Interviewer: The target is a MarR-family DNA-binding transcriptional regulator from Gammaproteobacteria: MMTIDKDKVFKNSRLTYRLETLANNAISANDPLFVEKLGCNIREMRILRLIDDHPGIEFNEIMRISGLDRSLVSRLIRSLLEKTLILRVNNTEDARRYGLFTTDTGKTCRQLGRELSDAAEALLLQPLEPAEVEQLKALLGRLLSWVRSDDYQTGVQAMYGSFRGREER

The starting design is a 64-residue minibinder: MSKSLRAALKNWRKAKTIEETELVIAYLTWQARGQKNPKKKAGLEKKIKKLKKRLARLKAEAAQ

Predicted complex (target, then binder):
């Protein structure tokens, strides 16, 4: 048997690969519905929500909060502008600075997107019991706090000292 | 962006609709947050207060 069994690869993989694979599959399955019903995909919806929650948010703040690179954020913002879901207004004291704001259409789209996101979440979680969902959320939250901590970063730096690779002379 | 929204951003007194008034409030709030001159900041906050009263009135009228 020379065929690669992707189910077996997934089952034998480490946690970070499992989480990434789960997220990518769920996003890929739902993106066409978001585009059809809302006119924007899930990544665009995440940026739209950020702007709606923080009127006047600037480009660099979006990059920092989202963790996305400059070229991707630029494309998403341009797409939202073209769809008239957001608008950009220059700072009166510094014309090179822009604040981003949702339009009424953008607010409506964000509201419908929340409903669609809630439905997609419920479908994703359908095979789990309510207690399992609560435990999963708690465990993921604990791991997220840990990876954001200074202690985690210190642990990563310690591995540099432990993993010198092959012997060097 | 529509001409009426652009006009309202340049002169807050021109905000007539709920949408225009909400946008100008959000815009002036963003400007006030970045303003370091206390006198200019207070002026912006005064305009925001007046616009919030206008918004409340417009929303009450729309609910009738």
């Amino acid at each position: 048997m020379m065929t690669i069994d992707k189910d077996k690869v997934f089952k034998n993989s480490r946690l970070t690969y499992r989480l990434e694979t789960l997220a990518n599959n769920a996003i890929s399955a739902n993106d066409p519905l978001f585009v059809e019903k809302l006119g924007c995909n899930i990544r665009e919806m995440r940026i739209l929500r950020l702007i709606d929650d923080h009127p006047g948010i600037e480009f660099n703040e979006i990059m920092r909060i989202s963790g996305l690179d400059r070229s991707l954020v630029s494309r998403l913002i341009r797409s939202l502008l073209e769809k008239t879901l957001i608008l950009r207004v220059n700072n009166t004291e510094d014309a090179r600075r822009y604040g981003l704001f949702t339009t009424d259409t953008g607010k409506t789209c964000r509201q419908l997107g929340r409903e669609l996101s809630d439905a997609a979440e419920a479908l994703l979680l359908q095979p789990l019991e309510p207690a399992e969902v609560e435990q999963l959320k708690a465990l993921l939250g604990r791991l997220l706090s840990w990876v954001r901590s200074d202690d985690y970063q210190t642990g990563v730096q310690a591995m540099y000292g432990s993993f010198r690779g092959r012997e060097e002379r | 962006m529509s001409k009426s929204l652009r006009a309202a951003l340049k002169n807050w007194r021109k905000a007539k609709t709920i949408e225009e008034t909400e946008l100008v409030i959000a815009y002036l709030t963003w400007q006030a947050r970045g303003q370091k001159n206390p006198k200019k900041k207070a002026g912006l906050e005064k305009k925001i207060k007046k616009l919030k009263k206008r918004l409340a009135r417009l929303k009450a009228e729309a609910a009738q």

Where do they meet?

Designer: The binder's second helix lies across target strands bearing Leu87, Val89 and Phe101, with loops on one side and a helix carrying Asp104 and Lys107 on the other. All structures and binding effects here are computed, not measured.

Interviewer: Each trial alters the binder and is compared with the incumbent, the best design so far. Is Tyr27Ala/Lys40Tyr worse at binding?

Designer: Yes, it is predicted to be far worse. Tyr27 packs against the target's Val89 and Phe101 and hydrogen-bonds to the Asn90 backbone, while Lys40, in the third helix, only grazes Glu93. The variant has no reliable placement. Losing the ring is the likelier cause, though the replacements aren't separated.

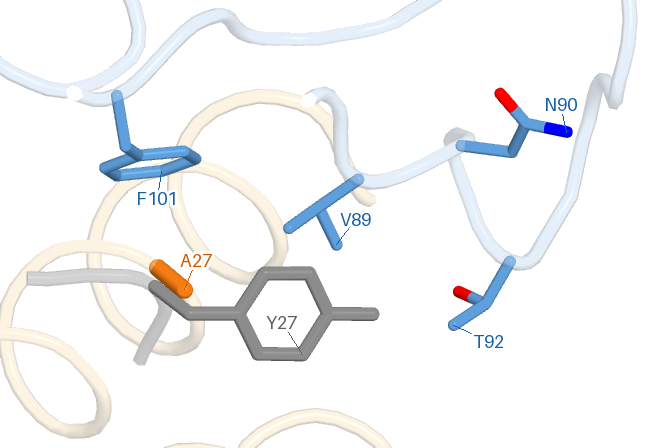
Tyr27Ala near target Val89, Asn90 and Phe101, with the old side chain gray, the new one orange and target residues blue. Here and below, any dashes link polar atoms that lie close in one sampled model; the description keeps to bonds found in a majority of the models.

Interviewer: Does Ala26Lys/Arg33Asn hurt binding?

Designer: Yes, severely, in the prediction. Ala26 rests on the target's Phe101, and Arg33 brushes Pro55 and Gly56. A long, charged lysine may suit that aromatic surface poorly, but without a dependable pose I can't assign blame.

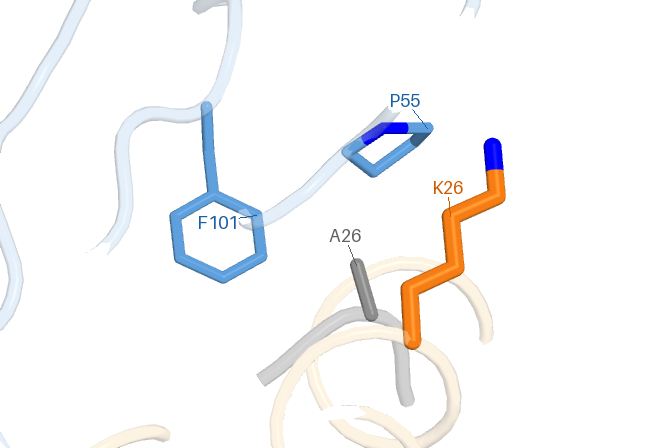
Ala26Lys beside target Pro55 and Phe101.

Interviewer: Would Glu45Leu/Lys49Ala bind more weakly or more strongly?

Designer: Probably neither; the two are predicted to be roughly equal. Both positions lie in the third helix and make no lasting target contact before or after. The starting design stays.

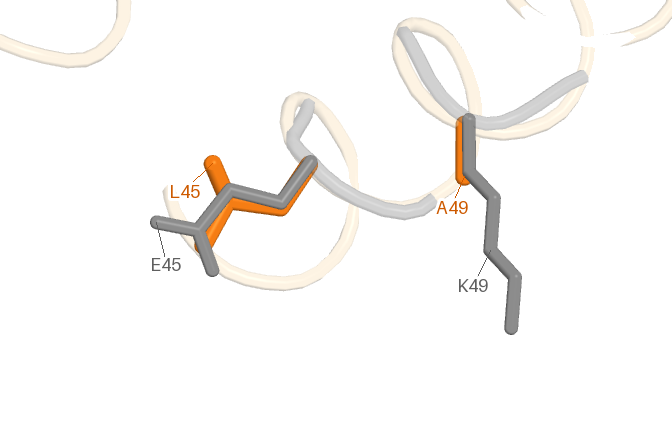
Glu45Leu/Lys49Ala, with no target residue close enough to draw.

Interviewer: Is Trp30Tyr/Arg33Glu an upgrade?

Designer: No, a steep predicted downgrade. Trp30 nestles among the target's Gly56, Glu58, Asn90, Asn91, Tyr98, Gly99 and Phe101, and hydrogen-bonds to the Gly56 backbone. The variant finds no convincing position. Tyrosine may not reproduce the indole's shape and bond, and reversing the charge at 33 could also contribute.

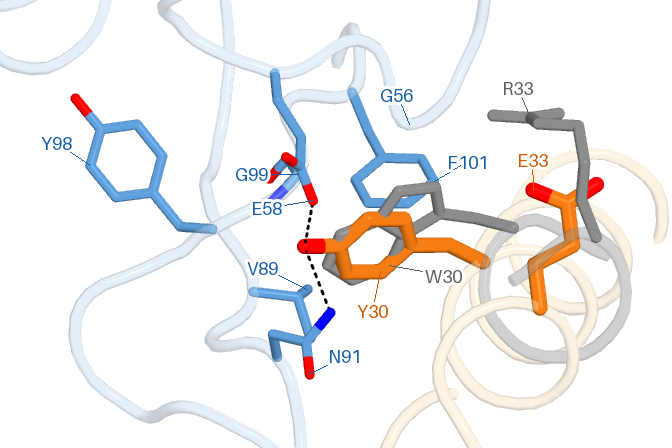
Trp30Tyr/Arg33Glu near target Gly56, Glu58, Tyr98 and Phe101.

Interviewer: Does Leu9Tyr/Leu23Tyr strengthen the binder's hold?

Designer: No, predicted binding gets much weaker. Leu9, in the first helix, touches the target's Val89, and Leu23 lies against Leu87 and Phe101. Bulkier rings with polar tips might fit this hydrophobic patch badly, but the pose is too uncertain to tell.

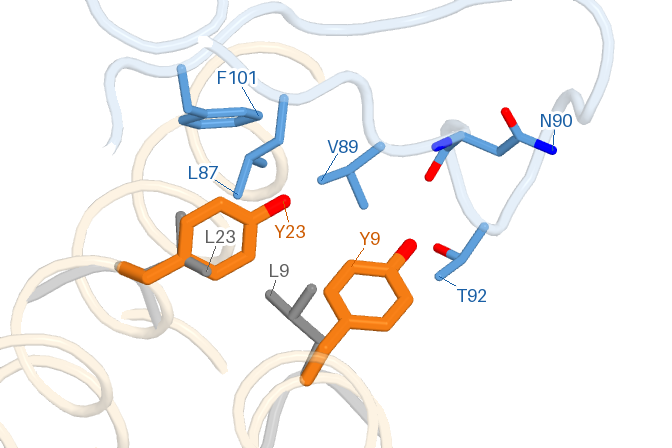
Leu9Tyr/Leu23Tyr overlaid on the earlier pose, near target Leu87, Val89 and Phe101.

Interviewer: How does Glu22Arg/Lys46Arg alter recognition of the target?

Designer: Predicted recognition improves greatly. Glu22 sits near the target's Asp104, negative beside negative. Arg22 instead forms a salt bridge with it, hydrogen-bonds to the Thr102 backbone and packs against Lys107, despite their shared charge. The binder's Glu19 gains a bond to the Asp104 backbone, while Leu23 loses touch with Phe101. Position 46 has no steady contact either way, so I infer that Arg22 drives the gain. Both replacements enter the incumbent.

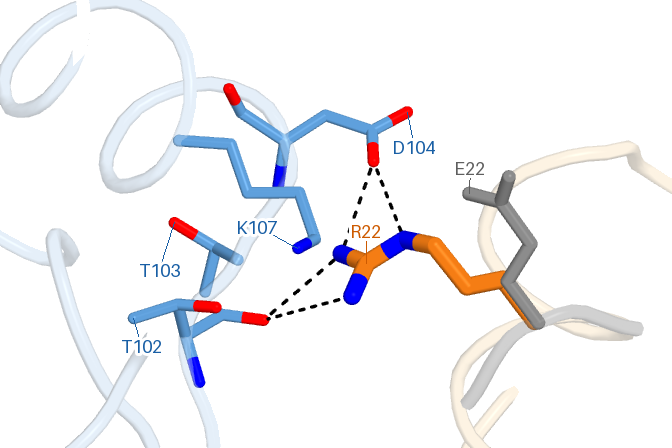
Glu22Arg beside target Thr102, Asp104 and Lys107.

Interviewer: Is Ala26Phe/Tyr27Lys worse at binding than this incumbent?

Designer: Yes, far worse by prediction. Both original residues touch the target's Phe101, and Tyr27 also reaches Val89 and Asn90. No trustworthy pose emerges, so a ring at 26 apparently doesn't make up for removing the one at 27, and may itself intrude.

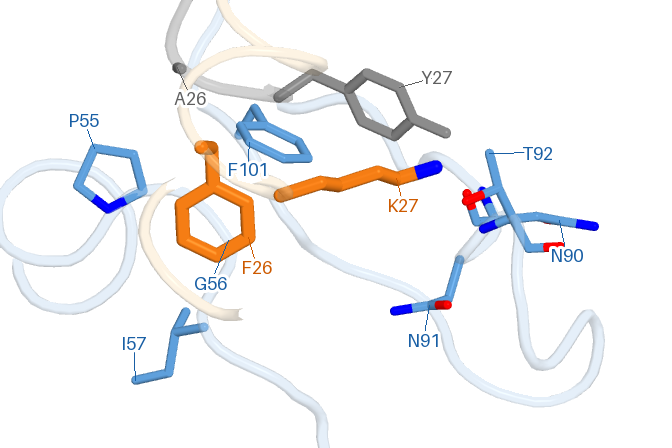
Ala26Phe/Tyr27Lys overlaid on the earlier pose, near target Pro55, Asn90 and Phe101.

Interviewer: Does Met1Phe/Ala26Tyr hurt binding?

Designer: Yes, the predicted damage is large. Met1, at the binder's tip, only skims the target's Arg88 and Val89, whereas Ala26 sits directly on Phe101. The variant's placement is unresolved. I suspect the tyrosine, since a rigid ring could hold the helix off the surface.

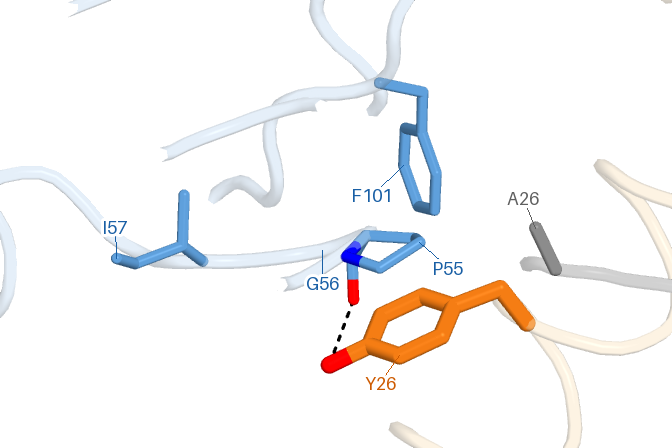
Ala26Tyr near target Pro55, Gly56, Ile57 and Phe101.

Interviewer: Would Glu19Ile/Arg33Ala bind more weakly or more strongly?

Designer: Much more weakly, the modelling suggests. In the incumbent, Glu19 bonds to the target's Asp104 backbone and Arg33 to the Pro55 backbone. The variant has no settled pose. Neither new side chain can hydrogen-bond, which may outweigh any relief from removing a negative charge near Asp104.

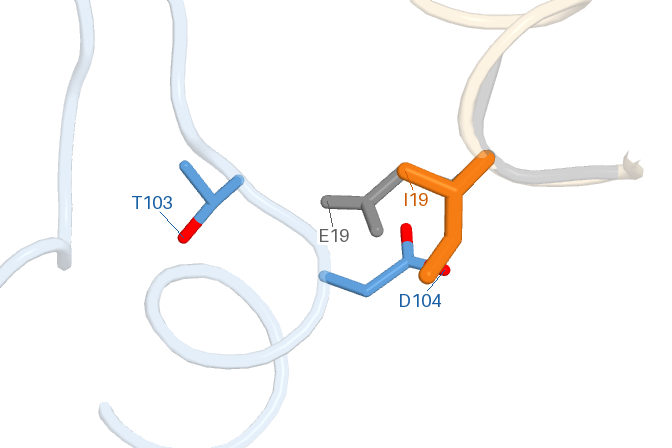
Glu19Ile overlaid on the earlier pose, beside target Thr103 and Asp104.

Interviewer: Is Leu9Trp/Glu19Arg an upgrade?

Designer: No, a major predicted downgrade. Arginine might seem a natural partner for the target's Asp104, but it replaces a glutamate that can accept a backbone hydrogen bond. Tryptophan also adds bulk where Leu9 meets Val89. With no credible pose, either could be responsible.

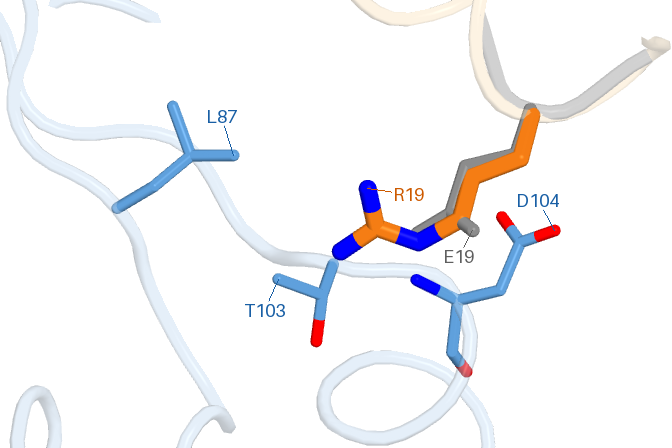
Glu19Arg overlaid on the earlier pose, near target Leu87, Thr103 and Asp104.

Interviewer: Does Arg22Thr/Leu23Met strengthen the hold?

Designer: No, computed binding gets far weaker. Thr22 merely grazes the target's Lys107. The Asp104 salt bridge and Thr102 bond disappear, as does Glu19's backbone bond. Met23 keeps Leu87 and regains Phe101, but that extra packing seemingly can't repay the lost polar network.

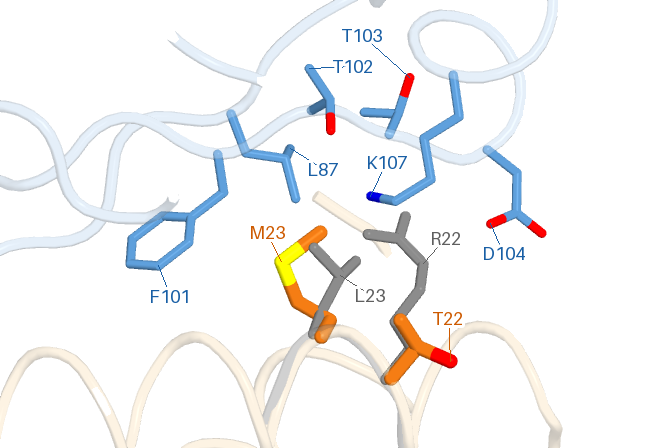
Arg22Thr/Leu23Met near target Leu87, Phe101, Thr102, Asp104 and Lys107.

Interviewer: How does Leu23Ile/Gln31Leu alter recognition?

Designer: Recognition improves in the prediction. Ile23 packs on the target's Leu87, just as leucine does. At 31, glutamine's hydrogen bond to Thr92 gives way to leucine packing against Asn91. An exposed hydrogen bond competes with water, so the exchange could be favorable, but the contacts don't show which replacement helps. This variant becomes the incumbent.

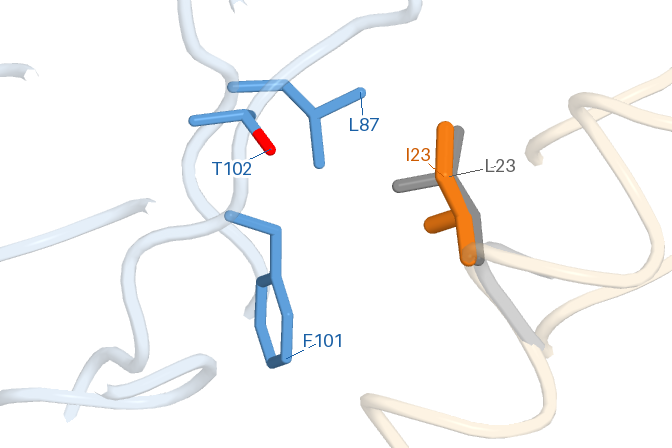
Leu23Ile near target Leu87, Phe101 and Thr102.

Interviewer: Is Arg22Phe/Ala26Glu worse at binding than the incumbent?

Designer: Yes, it is predicted to be worse. Phe22 still packs against the target's Lys107 but gives up the bonds to Asp104 and Thr102. Glu26 keeps Phe101, reaches Pro55 and forms a salt bridge with Lys107. So position 26 can accommodate something longer than alanine, although these gains don't appear to cover the loss of arginine.

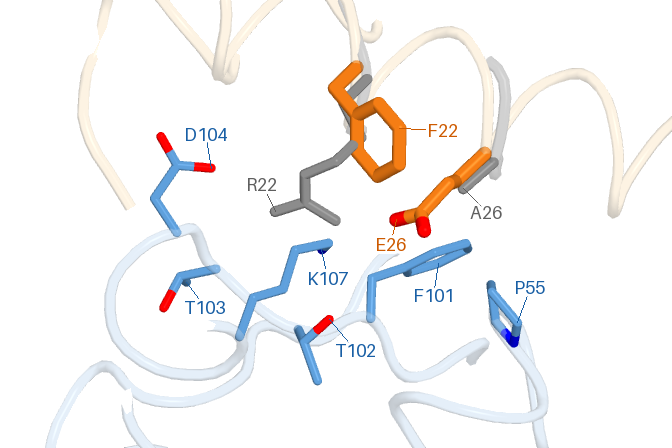
Arg22Phe/Ala26Glu near target Pro55, Phe101, Asp104 and Lys107.

Interviewer: Does Leu9Asn/Tyr27Arg hurt binding?

Designer: Yes, it is expected to hurt badly. Leu9 and Tyr27 both cover the target's Val89, and the variant has no well-defined pose. Polar and charged replacements plausibly leave that hydrophobic side chain without suitable partners.

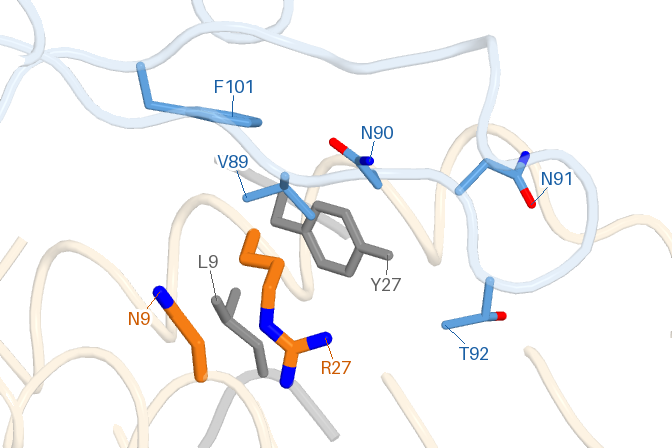
Leu9Asn/Tyr27Arg near target Val89, Asn90 and Phe101.

Interviewer: Would Glu19Val/Trp30Glu bind more weakly or more strongly?

Designer: Far more weakly, according to the prediction. Valine can't make Glu19's bond to the target's Asp104 backbone. Glutamate lacks Trp30's broad packing surface and would bring negative charge near the target's Glu58. Both are plausible costs, but no reliable structure distinguishes them.

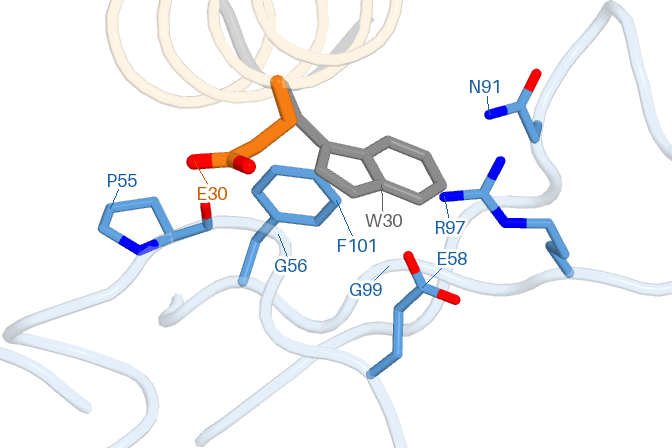
Trp30Glu overlaid on the earlier pose, near target Gly56, Glu58, Arg97 and Phe101.

Interviewer: Is Leu5Trp/Leu31Thr an upgrade?

Designer: No, a large computed downgrade. Leu5, in the first helix, scarcely reaches the target's Leu87, while Trp5 packs on both Leu87 and Val89. But Thr31 loses the Asn91 contact, and Tyr27 loses its bond to the Asn90 backbone. The added bulk may shift the binder, or threonine may be too short to support that edge.

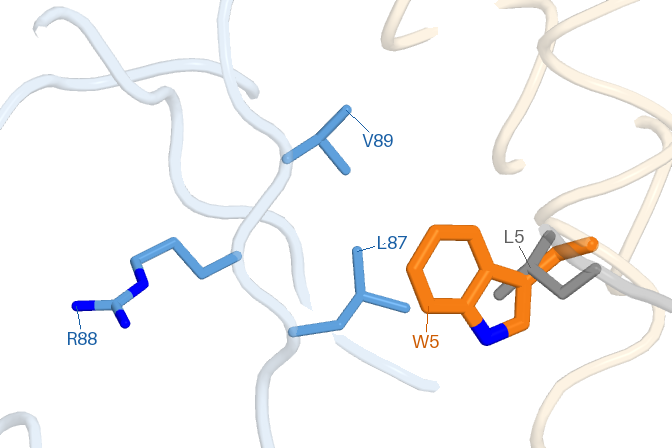
Leu5Trp beside target Leu87, Arg88 and Val89.

Interviewer: Which design is best overall?

Designer: The one carrying Glu22Arg/Leu23Ile/Gln31Leu/Lys46Arg. It is predicted to bind far better than the start, with a confidently modelled interface. Its sequence is: MSKSLRAALKNWRKAKTIEETRIVIAYLTWLARGQKNPKKKAGLERKIKKLKKRLARLKAEAAQ

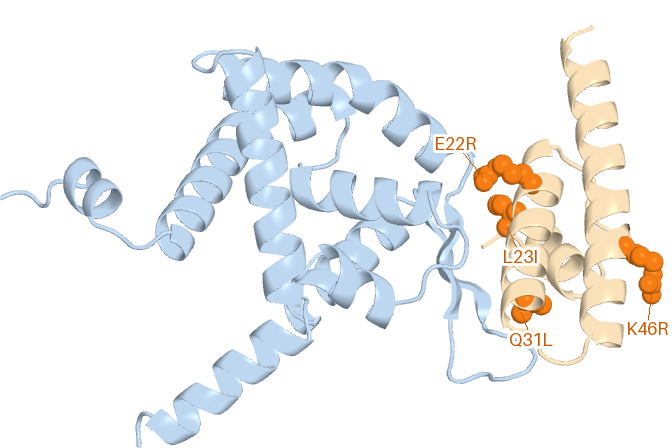
The whole final complex, with the target pale blue, the binder pale orange and side chains that differ from the start as orange spheres.

Interviewer: What does this target want from a binder?

Designer: The predictions favor a second helix with an aromatic core: Trp30 between the target's loops and strands, and Tyr27 over Val89 and Phe101, both bonding to the backbone. Around them, they favor aliphatic side chains, with Leu9 on Val89, Ile23 on Leu87 and Leu31 on Asn91, and a small Ala26 against Phe101.

At one end, they favor Arg22 reaching the target's Asp104 and Thr102, with Glu19 accepting a backbone hydrogen bond despite the nearby like charge. At the other, Arg33 bonds to the Pro55 backbone and Gln35 to Glu93, though Gln35 is never varied. Positions 45 and 49 appear tolerant.

They argue against replacing Tyr27, Trp30 or Arg22, putting rings at 9, 23 or 26, and trading Glu19 for a hydrophobic or positive residue. Because every trial pairs its replacements, these preferences for individual positions remain inferences.